Scientist: The target is a Flavobacteriaceae lipoprotein, and the site sets acidic side chains beside hydrophobic ones. How can a nanobody cover the greasy surface without leaving charges stranded?

The target sequence is: MKLFIFIISLILNVNSCTDSNINEDAITVEYSAISRGSYKHISINKKEVTFQKNRNSKALIKPCSDKKWSTIYNILKTIDIPDIPNLKAPSDKRMYDAAAIAKLKITYQDSIYESQSFDHGNPPQEIAELVKEILSITENIE

The starting nanobody is: QVQLQESGGGLVQAGGSLRLSCAASGSVYNFSRSGWYRQAPGKQREFVAISRPGRTEYAGSVKGRFTISRDNAKNTVYLQMNSLEPEDTAVYYCNVVWLVIPYWGQGTQVTVSA

Predicted structure:
């Protein structure tokens, strides 16, 4: 009986392994939204969340829970990250002061993948789930 | 590590069809971009087809003749090639991206005779 359980566990572990070539500690995700009257900058890595509401004020720093990081990381795995700079904004209301100017930036080691500007609240579809999850974190900091 | 196994290449008469397959194996079962590239003798490698969630792109020279698709259950990417022309003769390479890491197959030869 133990041999069958061991064999089943070994087979399942081989099929469910995460790619060991990715250093999760080297990933940083940043979101900013800026208008004439507001400033928001959020930075998330595996260890901490940094939230800044004013470019001249002290950032609020909180630990990043394992659950929150796992959620972010699982979303990141669904995105073609190198293509992020090529994504087109769905709207341009930010040019008429209707929306804050937003950007998403992902850093992996020395490589930076930064989106073009888009309207806060209306990201390119490909990053929308990520942006939503990043913003959900600030609901408890303020 | 991801390993890519390409198959389905070979010799075909002009006007014929081939279906290329690229089976991904190893530690990653999902990838955010898959694609096919080709390299004819003496030419640079060129884009053929790319598939991302919600968006598929084709090179102008193959649009309407080639179709990229994926079977998630088999972790396999396909290129259906119809109405083949001698100019389609090349080594075809599978490419997938997981997070920021690109993975490439070894290539499969496609030869289209007049």
């Amino acid at each position: 009986m133990k041999l069958f359980i061991f064999i089943i566990s070994l087979i399942l572990n081989v099929n469910s392994c995460t790619d060991s070539n990715i250093n999760e500690d080297a990933i940083t995700v940043e979101y900013s939204a800026i208008s004439r009257g507001s400033y928001k900058h959020i930075s998330i890595n595996k260890k901490e969340v940094t939230f800044q509401k004013n470019r001249n004020s002290k950032a609020l720093i909180k630990p990043c829970s394992d659950k929150k990081w796992s959620t972010i990381y699982n979303i990141l795995k669904t995105i073609d990250i190198p293509d992020i700079p090529n994504l087109k904004a769905p709207s341009d209301k930010r040019m008429y002061d209707a929306a804050a100017i937003a950007k998403l930036k992902i850093t992996y080691q020395d490589s930076i993948y930064e989106s073009q500007s888009f309207d806060h609240g209306n990201p390119p579809q490909e990053i929308a789930e990520l942006v939503k999850e990043i913003l959900s974190i600030t609901e408890n900091i303020e | 590590q991801v390993q890519l196994q390409e198959s389905g290449g070979g010799l075909v008469q002009a006007g014929g069809s081939l279906r290329l397959s690229c089976a991904a194996s190893g530690s990653v079962y999902n990838f955010s971009r898959s694609g096919w590239y080709r390299q004819a003798p003496g030419k640079q490698r060129e884009f053929v087809a790319i598939s991302r969630p919600g968006r598929t792109e084709y090179a102008g020279s193959v649009k309407g003749r080639f179709t990229i698709s994926r079977d998630n259950a088999k972790n396999t990417v396909y290129l259906q090639m119809n109405s083949l022309e001698p100019e389609d003769t090349a080594v075809y390479y599978c490419n997938v991206v997981w997070l920021v890491i690109p993975y490439w197959g070894q290539g499969t030869q496609v030869t289209v005779s007049a």

Colleague: Every structure and effect on binding here is a computed estimate, presumably reasonable but not measured. Numbering is sequential along each chain, with no antibody scheme.

At the start, binder R33, R52 and R55 form salt bridges with an acidic patch, target D80, D83 and E126. Binder S32 hydrogen-bonds to the target backbone, while CDR3 residues W98 through L101's starting counterpart, I101, cover the hydrophobic surface.

Scientist: What do R55→H, W98→H, L99→W and Y103→R do together?

Colleague: That variant ranks far worse than the start. Binder R55 had paired with target D83 and E126, W98 and L99 lay against target I22 and K77, and Y103 grazed target N21. The variant has no reliable placement, and no single substitution can be blamed. The start remains the parent, meaning the best design so far, from which each variant is made.

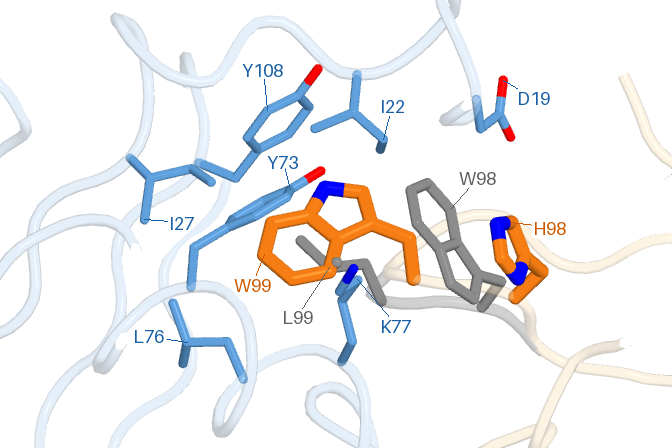
L99→W and W98→H are overlaid on the parent's pose near target I22, Y73 and K77, with old side chains gray, new ones orange and target residues blue. Each close-up shows one of several predicted models, with close polar atoms joined by dashes; the text follows the consensus of the predictions, so the two can differ.

Scientist: What about S32→E in CDR1?

Colleague: The calculation strongly disfavors it. The serine rests on target I79 and hydrogen-bonds to its backbone, whereas the glutamate variant has no dependable pose. A longer, negative side chain probably fits poorly so near the backbone and target D80.

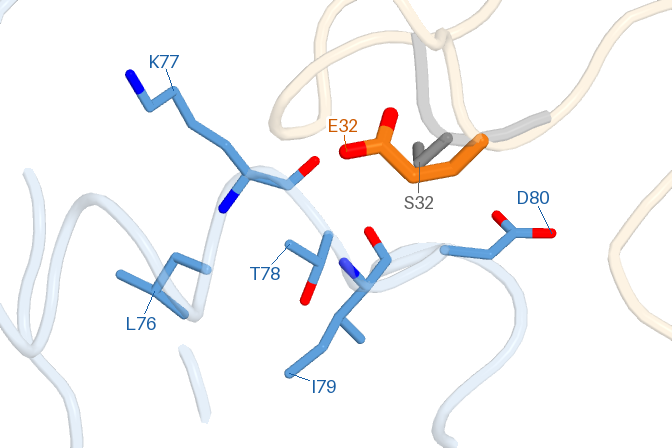
S32→E is shown with target T78, I79 and D80.

Scientist: And V100→L in CDR3?

Colleague: It underperforms badly in silico. Valine nestles against target I81, Y108 and Y113, and with leucine the placement becomes uncertain. Both are hydrophobic, so the likely trouble is leucine's extra length or different branching.

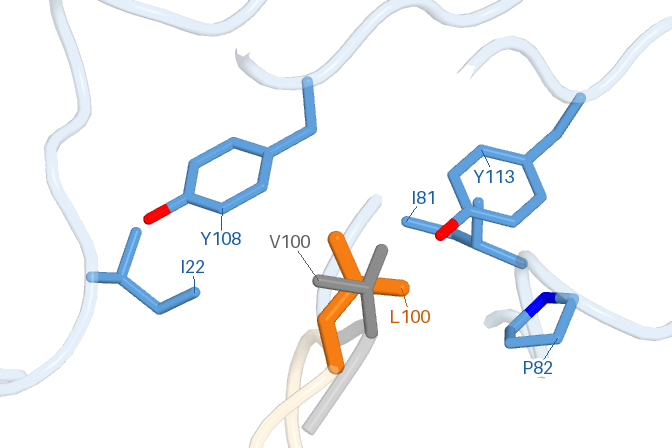
V100→L appears beside target I81, Y108 and Y113.

Scientist: How do Y29→D, R33→Q, R52→I and L99→P fare?

Colleague: They rank far worse, with no trustworthy pose. Binder Y29 had no stable contact, but R33 paired with target D80, R52 with target D80 and D83, and L99 covered hydrophobic surface. Losing positive charge could hurt, as could constraining CDR3 with proline, but this variant cannot separate those effects.

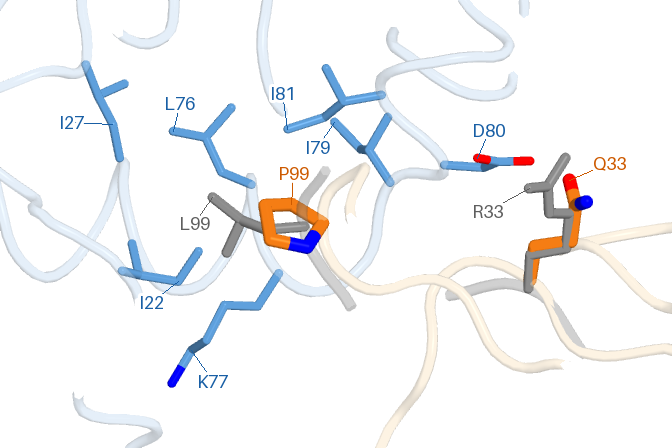
L99→P and R33→Q are overlaid on the parent's pose near target I22, K77 and D80.

Scientist: What happens with L99→V in CDR3?

Colleague: It ranks far better and becomes the parent. Leucine touched target I22, Y73, K77 and I81; valine keeps all but I81, and the pose shifts. Binder V97 now meets target P82 and binder I101 reaches target Y108, while binder W98 loses target D19 and binder V100 loses target Y113. The shorter side chain may let the whole loop settle more comfortably.

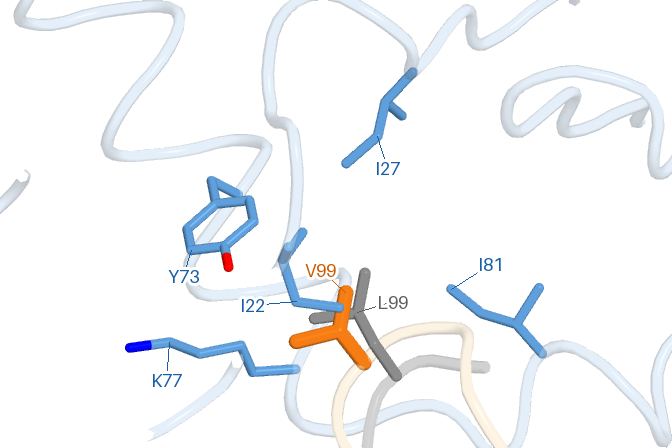
L99→V is shown among target I22, Y73, K77 and I81.

Scientist: With V99 in place, what does V100→T do?

Colleague: It is heavily disfavored by the calculation. Valine contacted target I81 and Y108, but the threonine variant cannot be placed with confidence. Threonine has nearly valine's shape, with a hydroxyl replacing a methyl, which suggests that burying a polar group here is costly.

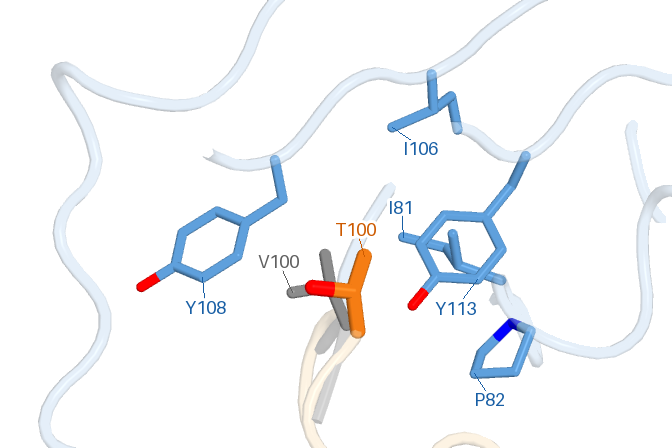
V100→T is overlaid on the parent's pose beside target I81, Y108 and Y113.

Scientist: And R52→Q in CDR2?

Colleague: This variant ranks far below the parent. Arginine formed salt bridges with target D80 and D83, and no convincing pose emerges without it. Glutamine can hydrogen-bond, but it is shorter and neutral, so polarity alone appears insufficient.

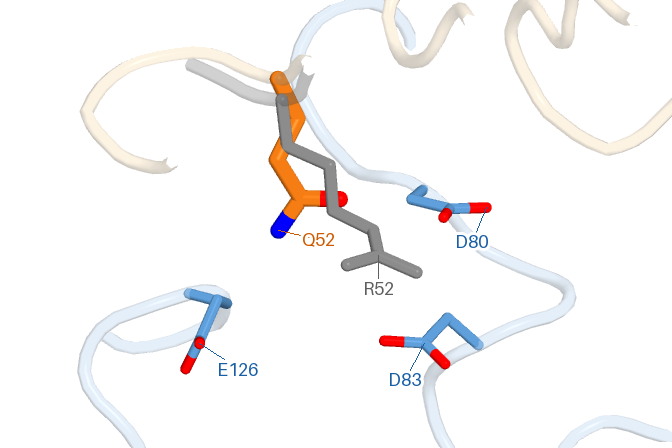
R52→Q is overlaid on the parent's pose near target D80, D83 and E126.

Scientist: What comes of Y29→G in CDR1?

Colleague: It outperforms the parent in silico and is carried forward with V99. Neither tyrosine nor glycine touches the target consistently, although binder W98 regains target D19 and binder V100 regains target Y113. Direct contacts at position 29 do not explain the gain; glycine may let the loops adjust.

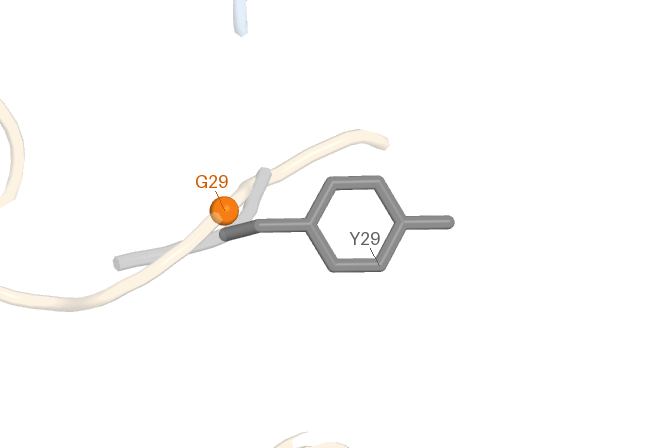
Y29→G is shown with no target residue close enough to draw.

Scientist: How about R52→G?

Colleague: It ranks far worse. Glycine removes the side chain that paired with target D80 and D83, and the pose becomes unreliable. Together with the glutamine result, that points to a need for arginine's charge and reach.

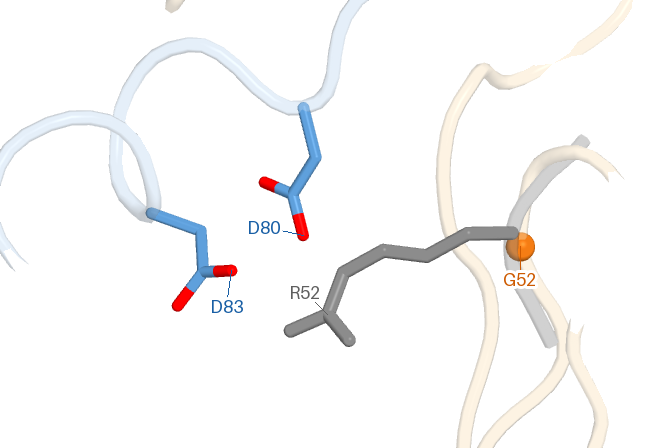
R52→G appears with target D80 and D83.

Scientist: Next door in CDR2, what does P53→R do?

Colleague: It ranks about level with the parent, which stays. Proline only brushed target T78, while arginine lies against it, and binder V100 loses target Y113. The added contact brings no clear predicted benefit.

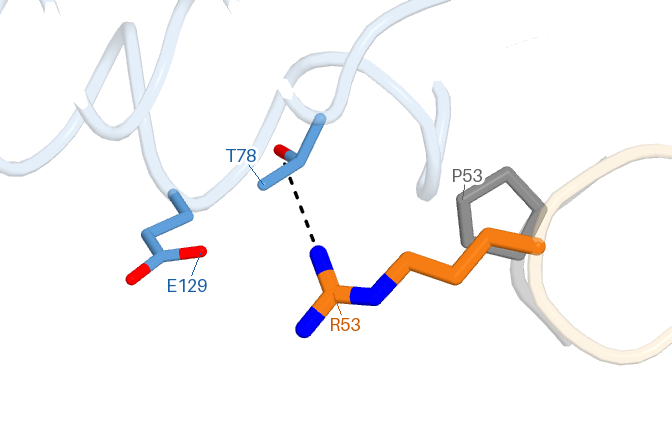
P53→R is shown near target T78 and E129.

Scientist: And V99→E?

Colleague: The calculation disfavors it by a wide margin. Valine sat against target I22, Y73 and K77, and glutamate leaves no credible placement. A nearby lysine might seem to invite an acid, but this spot probably offers mainly nonpolar surface, where a carboxylate would shed water without enough compensation.

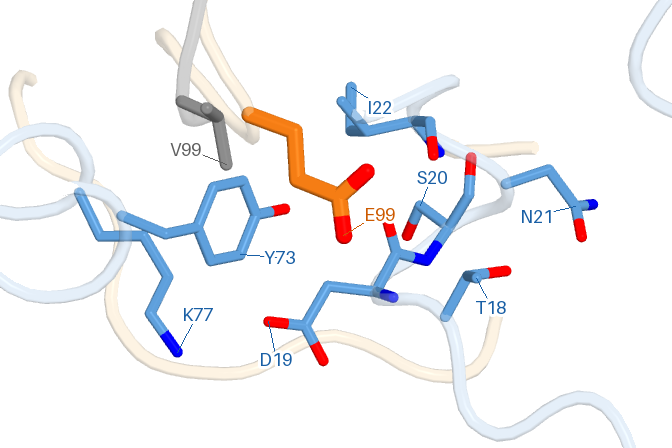
V99→E is overlaid on the parent's pose among target I22, Y73 and K77.

Scientist: What about P53→I?

Colleague: The ranking is essentially unchanged, so proline stays. Isoleucine makes fuller contact with target T78, while binder W98 and V100 lose target D19 and Y113, respectively. Position 53 seems to tolerate quite different side chains.

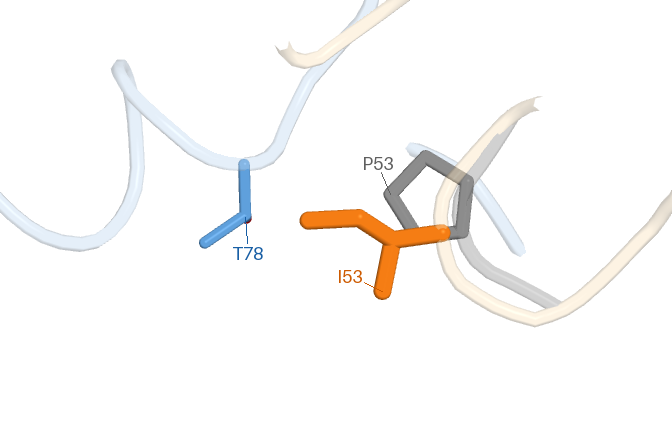
P53→I appears beside target T78.

Scientist: How does V99→A fare?

Colleague: In silico it underperforms severely. Alanine lacks the branches valine presented to target I22, Y73 and K77, and its pose is uncertain. Since leucine also ranks well below valine, the preferred size here appears narrow.

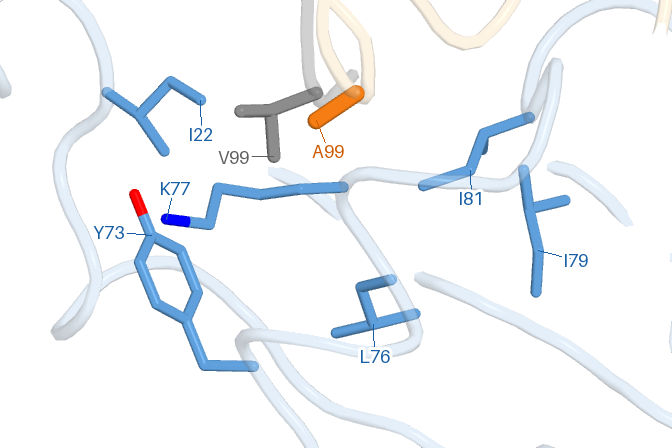
V99→A is shown with target I22, Y73 and K77.

Scientist: What of N30→D, S32→G, P53→A and W98→G together?

Colleague: That variant ranks far worse. Binder N30 and P53 only skimmed target K77 and T78, but S32 hydrogen-bonded to the backbone of target I79, and W98 covered target D19 and I22. No dependable pose remains. Removing the serine and tryptophan side chains is a plausible cause, though neither substitution is isolated.

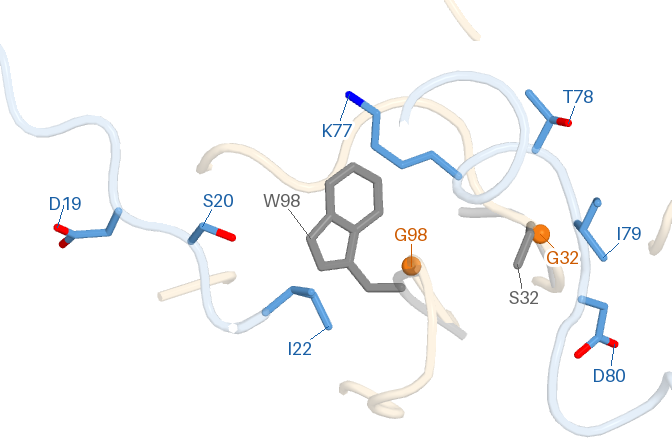
S32→G and W98→G appear near target D19, I22, T78 and I79.

Scientist: And P53→R, G54→F, R55→S and I101→L together?

Colleague: This variant is favored by the calculation and becomes the parent. Where proline grazed target T78, R53 hydrogen-bonds to it and forms a salt bridge with target E129. F54 lies against target Q125 and E126, where glycine had no lasting contact. S55 gives up arginine's salt bridge to target E126, and L101 keeps isoleucine's contacts with target I22 and Y108. Elsewhere, binder R52 settles against target D83, and binder W98 loses target D19.

The new CDR2 contacts may outweigh the lost bridge. But P53→R alone made no clear difference, so the credit belongs to the set.

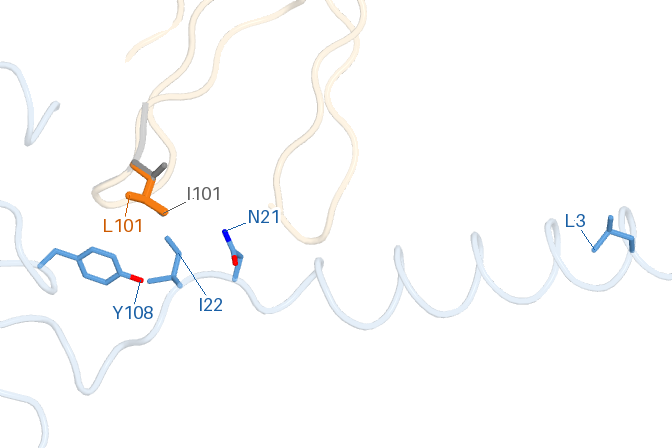
I101→L is shown near target I22 and Y108.

Scientist: Which design is best overall?

Colleague: That one, carrying Y29→G, P53→R, G54→F, R55→S, L99→V and I101→L. It ranks far better than the start, and its interface is predicted with confidence.

Its sequence is: QVQLQESGGGLVQAGGSLRLSCAASGSVGNFSRSGWYRQAPGKQREFVAISRRFSTEYAGSVKGRFTISRDNAKNTVYLQMNSLEPEDTAVYYCNVVWVVLPYWGQGTQVTVSA

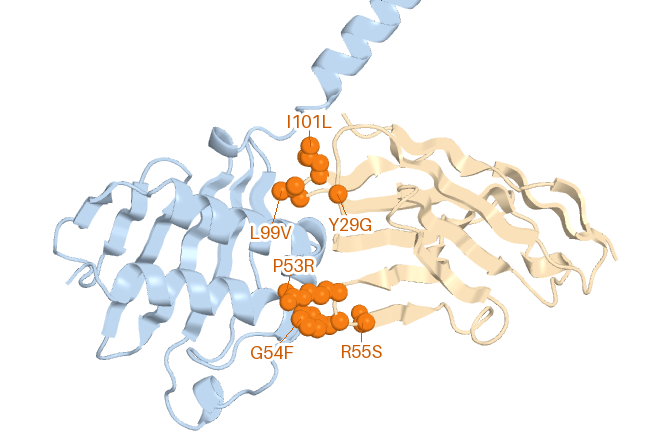
The whole final complex shows the target in pale blue and the binder in pale orange, with side chains that differ from the start as orange spheres.

Scientist: So what does this target want from a binder?

Colleague: The predictions favor positive charge facing the acidic patch. Binder R52, pairing with target D80 and D83, has the clearest support; R33 also pairs with target D80 but is never changed alone. At binder position 32 they favor a small serine that hydrogen-bonds to the backbone of target I79.

On the hydrophobic side they favor compact, branched side chains: binder V99 against target I22, Y73 and K77, and binder V100 against target I81, Y108 and Y113, flanked by W98 and L101. Glycine at binder position 29 is also favored, as are R53, F54, S55 and L101 as a group.

The calculation argues against neutral replacements for binder R52, glutamate at 32 or 99, a smaller or larger side chain at 99, and a longer or more polar one at 100.